# Reading a minibinder's interface with a folate pathway kinase

The starting design is a 73-residue minibinder, modelled with its third strand running alongside a strand of the target and its first helix resting on the neighbouring surface. The target is 2-amino-4-hydroxy-6-hydroxymethyldihydropteridine pyrophosphokinase from Planctomycetota, an enzyme of folate biosynthesis.

Target sequence: MPRTLVSLGSNLGDAATVFDAAIEKLRRLARGGLLQVSRRHRTEPIGGPPGQAAFLNAVVGFETTLPPDRLLAALQGVEAAHDRQRPERWAARTLDLDLLLYGDEVIDQPGLRVPHPRMTFRPFVLGPAVEIAADWPHPETGQTLGELWERLRSGDDGLLLLGDDNGVVRRWVGEIRSSVTINDASAKAPRLTIDAQPTSAQPGPGDTPPSGPRLALSDCAPEHWRDEVLAALDCVWPTGPR

Starting binder: GYEPVKDPEQKRRMRRALRRFLRRQFGFDDEEFEEYMKGMVLFRNPDTGDFMAFNTDAGISFYLAKDFDDSED

This is the structural model for those sequences.
Amino acid sequence: MPRTLVSLGSNLGDAATVFDAAIEKLRRLARGGLLQVSRRHRTEPIGGPPGQAAFLNAVVGFETTLPPDRLLAALQGVEAAHDRQRPERWAARTLDLDLLLYGDEVIDQPGLRVPHPRMTFRPFVLGPAVEIAADWPHPETGQTLGELWERLRSGDDGLLLLGDDNGVVRRWVGEIRSSVTINDASAKAPRLTIDAQPTSAQPGPGDTPPSGPRLALSDCAPEHWRDEVLAALDCVWPTGPR
Amino acid sequence: GYEPVKDPEQKRRMRRALRRFLRRQFGFDDEEFEEYMKGMVLFRNPDTGDFMAFNTDAGISFYLAKDFDDSED
């Protein structure tokens, strides 16, 4: 029976009530009616002015009989039901549910990507996840979530770039985050790899994806690449005033 | 809200479900399970009938629906 991991995120304000309601709905998706929930972590917004609302984050683990596409649709339904219950419509988003892992499956379909493409470099996801799933292998890297968490925290400082042949990502890093060191190919255990190689289901001949936290730009729409790079850098090397 | 479970039968039901879950998901043997349960406190919400277990050492919660499956494998 496959176990799944789901991340929960919410703006503070009413976040404890939001999490309680979400957990109640998620329990209905769990075989046997049992959920495991990490601690609830307060996280500061990455970047931006002081005084922004912080987030509450947690990770939930449960067994499910739903196939991955049905599970994702159910998670989206929980988010939608929460949005309908809010009294004001353009207020800050108050509940995010992300499908992180589904057993050992790797799925890449329109609208359904498992493992979640951003989970390996987000401390507000990995931190709670390792509390309940540290020994769970991430199926694309072959490392456990605990090993990924350790690499994110304690790996070689600096960014490894793959496939940035025209230097575009290097230029963006230099313009936006000049304090981030870009390591050469000899880096053994980078804290973050940005992989700018072309869209492909398989690595090219002779290429092996590096282990560790990784942003693959092929998982992102090209018009969003710059923002995705910046967000990943902010996860690993935050610049906030705190 | 959640109140301590006093009913021994409910405690046994919750322990069975937790044992099965921890064995299946983490490979706990009986010794590991009993050690983990030393830090566990068990609660029931009388308004909803739902249950919750909290491991005070780990800070980890388990939520169990009022009709949760406590069958043995």

The binder's S61, Y63, A65 and D69 form backbone hydrogen bonds with the target's V37, L35, G33 and G32, respectively. The binder's helix 1 faces the target's R3, L34, Q36, E63 and I132, while D50 on binder strand 2 reaches the target's R27.

Every structure here is predicted, and every verdict on binding is computed from those structures, not measured. Each step puts a mutation into the running best binder, which at first is the starting design.

## Strands 2 and 3

The first step is I60L. With this mutation, binding is expected to drop sharply relative to the starting design. The binder's I60 sits on strand 3 and nestles among the target's Q36, S38, E131 and I132, whereas the leucine variant cannot be placed on the target with confidence. Isoleucine branches right next to the backbone, which suits a strand. Leucine is the same size but branches farther out, so shape is the likely problem. I60 stays.

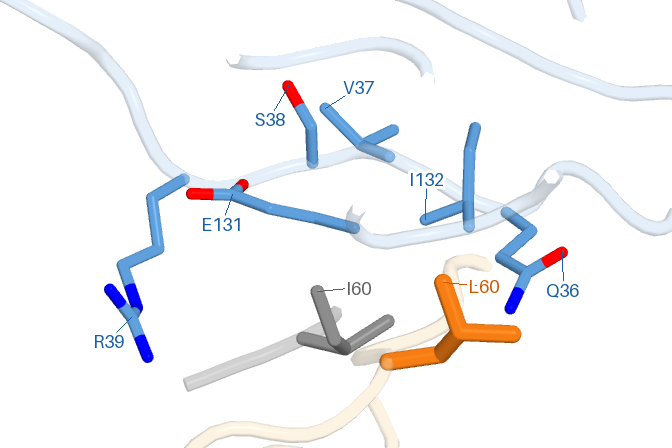
I60L, with the variant laid onto the earlier design's pose near target Q36, S38, E131 and I132, showing the old side chain in gray, the new one in orange and target residues in blue. In every panel, a dashed line is a polar contact in that particular model; the discussion ignores those that don't recur across predictions.

With D50N installed, the design is predicted to be a weaker binder. The binder's D50 lies against the target's R27 and forms a salt bridge with it. Asparagine has nearly the same shape and still touches the arginine, but it is neutral and the salt bridge disappears. That suggests the charge itself is useful, and the aspartate is kept.

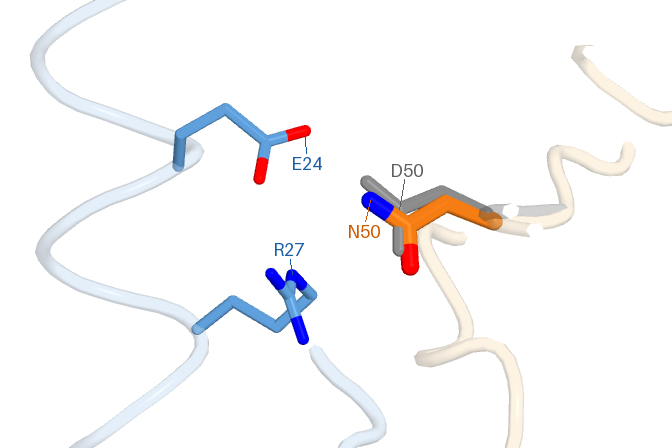
D50N beside target E24 and R27.

D50Q on this target: a probable impairment, and a large one. Glutamine also removes the charge that pairs with the target's R27, and it adds a methylene group. No dependable pose emerges, so I can only infer that the extra length compounds the loss of charge. D50 remains.

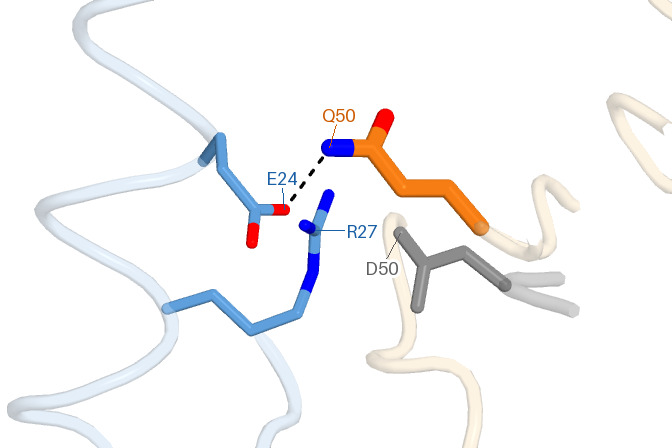
D50Q with target E24 and R27.

Here's my read on S61K: probably a big loss in affinity. The binder's S61 pairs with the target's V37 through the backbone, which lysine could do in principle, yet the variant has no reliable placement. A long, positive side chain may be awkward on this arginine-rich surface, though the contacts don't establish that. Serine is retained.

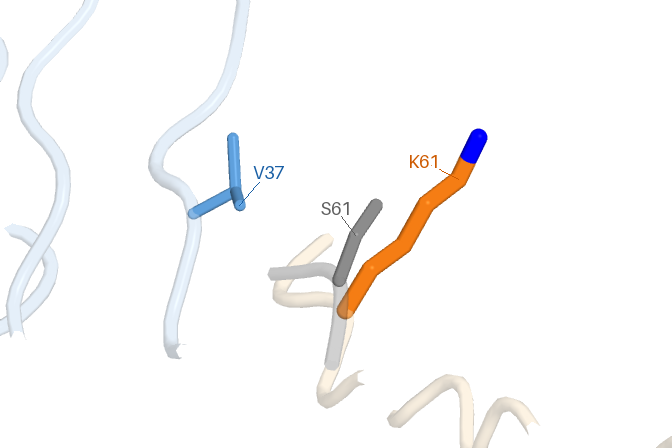
S61K next to target V37.

## Helix 1 and the far end of strand 3

Under R20E, the modelled interaction is essentially undisturbed. Position 20 is on the binder's first helix, and neither arginine nor glutamate makes a lasting contact with the target. That is probably why even a charge reversal matters so little. The running best keeps R20.

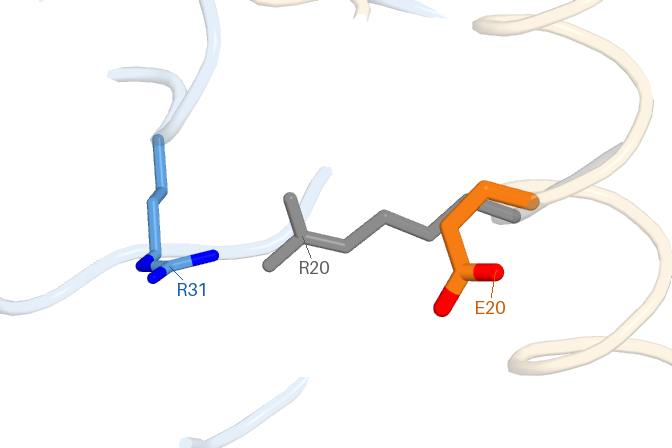
R20E and target R31.

The L64Y variant is predicted to lose much of its affinity. The binder's L64, on strand 3, rests against the target's L34 in a simple hydrophobic pairing. With tyrosine, the complex has no convincing pose. A larger, stiffer ring tipped with a hydroxyl may not fit the space that leucine fills, so L64 stays.

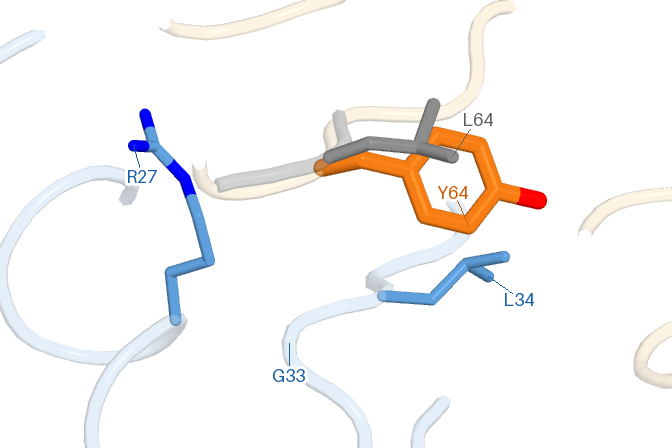
L64Y, with the variant laid onto the earlier design's pose, near target R27, G33 and L34.

## The turn before strand 3 and the helix beside it

Once A58S is made, binding is expected to increase relative to the running best. The binder's A58 lies in the loop leading into strand 3 and has a backbone hydrogen bond with the target's R39. Serine only grazes that arginine, so the contacts don't explain the gain. A small polar residue may simply suit this turn. A58S is carried forward.

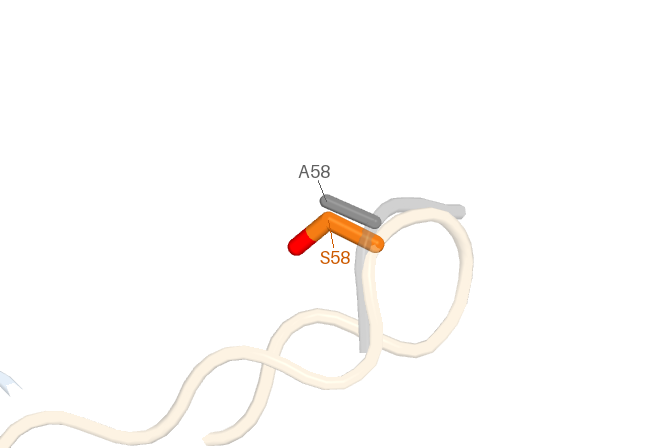
A58S, with no target residue close enough to be drawn.

With R24H in place, the design should be a roughly equivalent binder. On helix 1, the binder's R24 forms a salt bridge with the target's E63, and in the starting design it also sits near the like-charged target R31. Histidine offers a hydrogen bond to E63 without that repulsion. Weaker attraction and less repulsion may cancel out. R24 is retained.

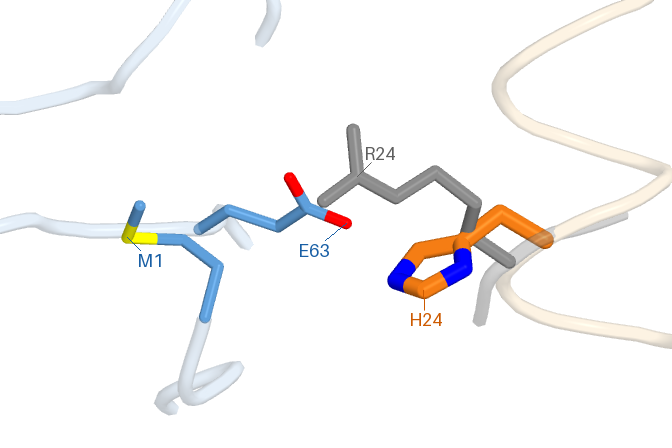
R24H with target M1 and E63.

## Along strand 3 and its flanking loops

G59S on the target: likely a severe impairment. The binder's G59 begins strand 3 and only brushes the target's R39, yet the serine variant cannot be docked reliably. Glycine allows backbone angles and tight spacing that other residues tolerate poorly, so its job may be to shape the entry into the strand. It stays.

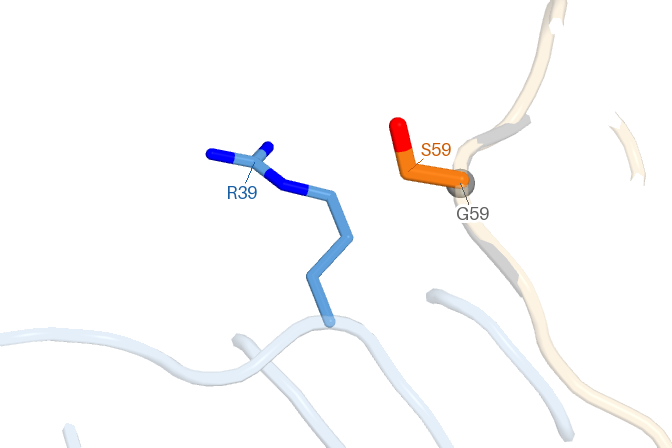
G59S beside target R39.

The next step revisits I60L, now with S58 present, and my read is probably a major loss in affinity. This time there is a pose to inspect. Leucine still meets the target's S38, E131 and I132 but loses isoleucine's contact with Q36. That is a small difference for so large a drop, and I suspect a poorer fit or weaker strand preference matters more. Isoleucine is kept.

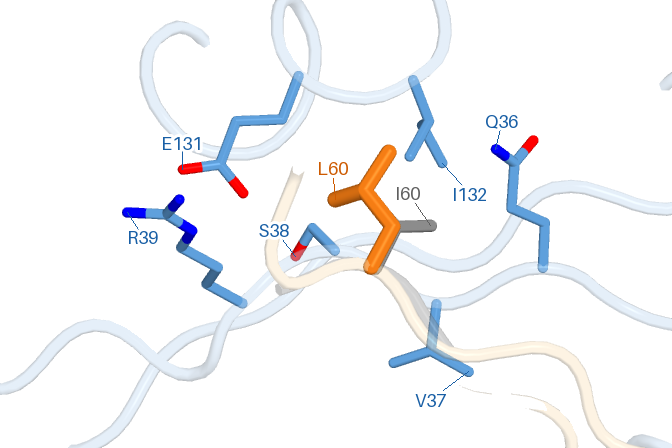
I60L among target Q36, S38, E131 and I132.

D69T is predicted to leave the interaction about as it was. In the loop after strand 3, the binder's D69 lies against the target's G32 and pairs with its backbone. Threonine does the same, as you might expect when the bond needs no side chain. Elsewhere, the binder's D73 gains a salt bridge with the target's R31, while the binder's R20 comes near that same positive charge, and these effects may offset each other. D69 remains.

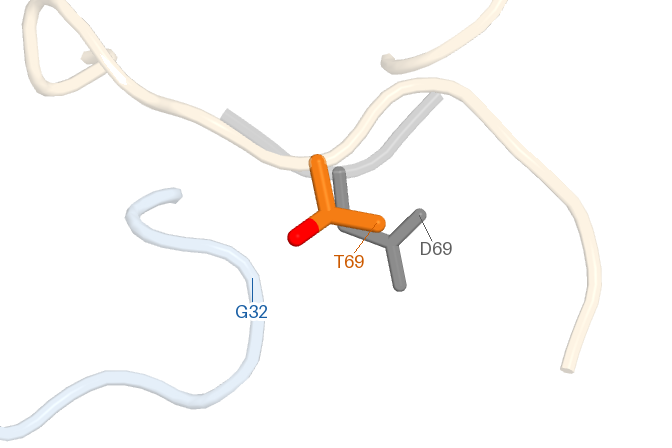
D69T against target G32.

The S58R variant is expected to keep about the same affinity. Where the binder's serine makes only glancing contact with the target's R39, arginine restores a backbone hydrogen bond. Alanine had that bond too, so it doesn't track the outcomes at this position. Since serine and arginine fare alike, polarity may count for more than size in this loop. S58 stays.

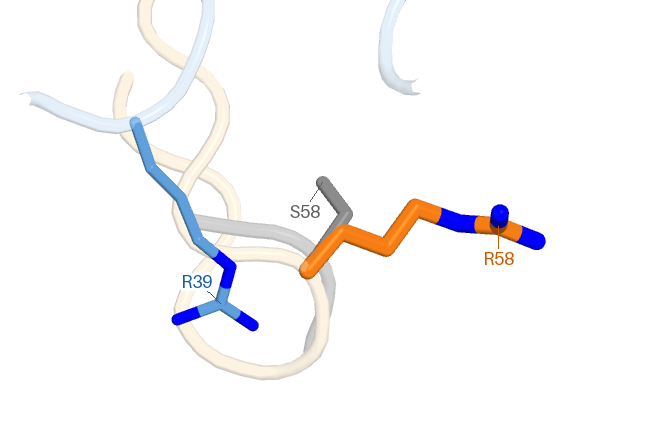
S58R near target R39.

Once F62R is introduced, binding is expected to fall far below that of the running best. The binder's F62, in the middle of strand 3, lays its ring against the target's Q36. The arginine variant yields no trustworthy pose. Trading a flat hydrophobic surface for a flexible, charged chain plausibly disrupts the packing beside the paired strands, so phenylalanine is kept.

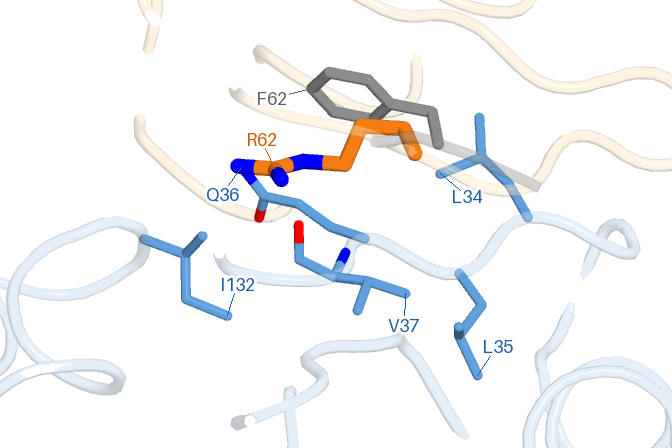
F62R, with the variant laid onto the earlier design's pose, near target L34, L35, Q36, V37 and I132.

With I60M installed, the prediction is a far inferior binder. Isoleucine's packing against the target's Q36, S38, E131 and I132 gives way to an uncertain placement. Methionine is hydrophobic but unbranched and flexible. Taken with leucine, this suggests that binder position 60 depends on isoleucine's shape as well as its hydrophobicity. I60 remains.

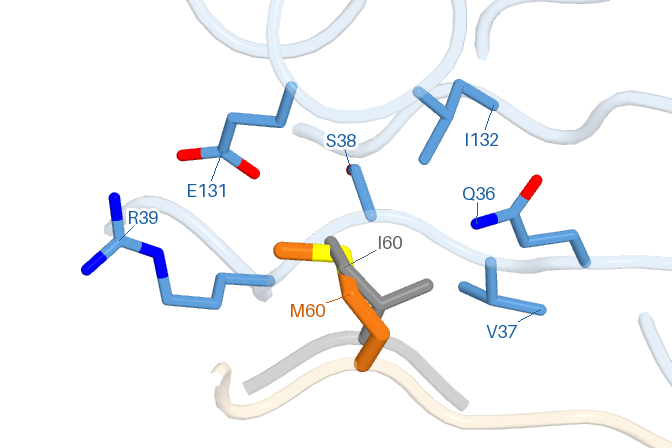
I60M among target Q36, S38, E131 and I132.

## The end of helix 1

F26N on the target: a probable improvement, and a large one. The binder's F26 leans on the target's Q36 and I132, while asparagine instead forms a hydrogen bond to the backbone of I132. Although the target residue is an isoleucine, its backbone offers a polar partner that a phenyl ring cannot hydrogen-bond with in this way. A compact amide likely matches the spot better, and shedding bulk may help too. F26N joins A58S in the running best.

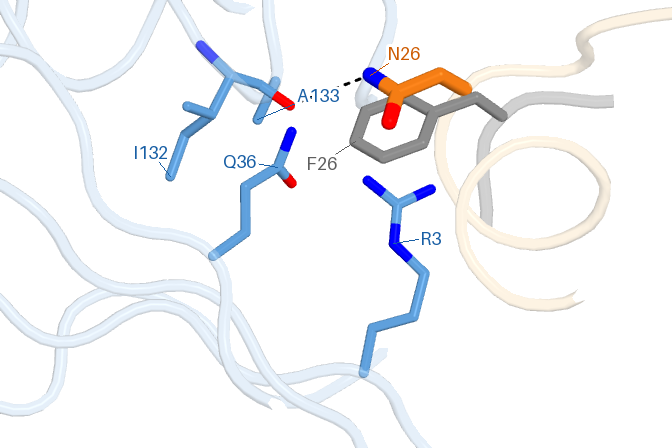
F26N with target R3, Q36, I132 and A133.

My read on Q25N: probably a gain in affinity. The binder's Q25 touches the target's R3 and E63 and forms a hydrogen bond with E63. Asparagine keeps all of that and adds a backbone hydrogen bond with R3, perhaps because the shorter side chain lets the helix end settle closer. Meanwhile, the binder's I60 loses contact with the target's Q36, which supports the idea that this contact alone doesn't explain the I60L result. Q25N is carried forward.

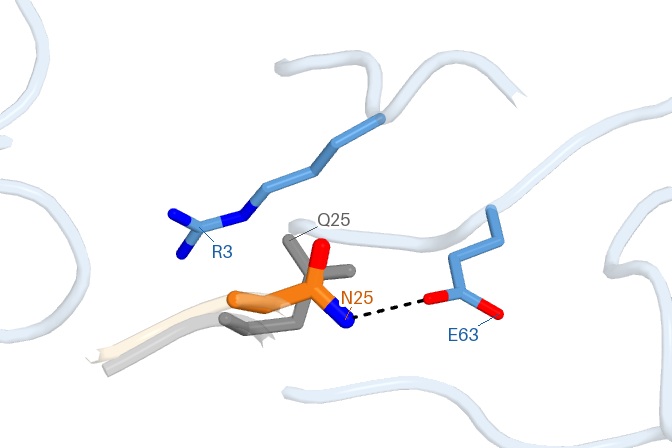
Q25N beside target R3 and E63.

## What this target wants from a binder

The best design overall is Q25N+F26N+A58S. It has a confidently modelled interface and is predicted to bind far better than the starting design. In this model, the binder's N26 also forms a hydrogen bond with the target's Q36, and S58 has a backbone hydrogen bond with the target's R39.

Final binder: GYEPVKDPEQKRRMRRALRRFLRRNNGFDDEEFEEYMKGMVLFRNPDTGDFMAFNTDSGISFYLAKDFDDSED

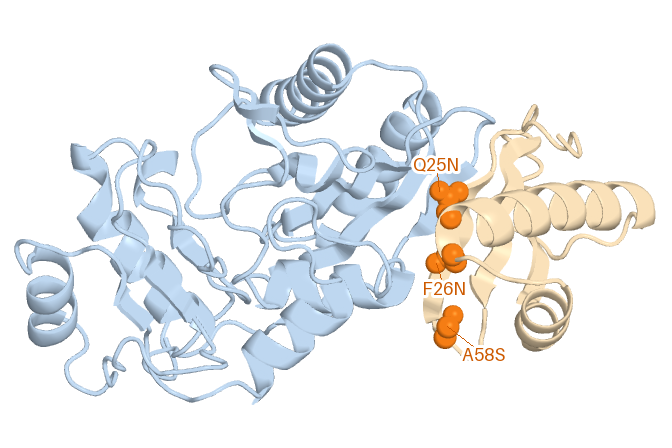
The whole final complex, with the target in pale blue, the binder in pale orange and the side chains that differ from the start as orange spheres.

The predictions favor a binder strand that pairs with the target's backbone from G33 to V37 and carries closely fitted side chains. That means glycine at binder position 59, isoleucine at 60 against target S38, E131 and I132, and a small serine at 61. It also means phenylalanine at 62 against target Q36 and leucine at 64 against target L34. The binder's F21, Y63 and A65 contribute contacts too, but were not varied.

Around that strand, the predictions favor polar residues: aspartate at binder position 50 for target R27, asparagine at 25 for target R3 and E63, and asparagine at 26 for target Q36 and the I132 backbone. Serine and arginine do about equally well at binder position 58, and positions 20, 24 and 69 tolerate the substitutions tried.

The changes to avoid, going by these models, are neutralizing binder position 50, keeping a bulky ring at 26, giving 59 a side chain, putting long positive residues at 61 or 62, and enlarging 64 to tyrosine. At binder position 60, even leucine and methionine are predicted to be poor substitutes for isoleucine.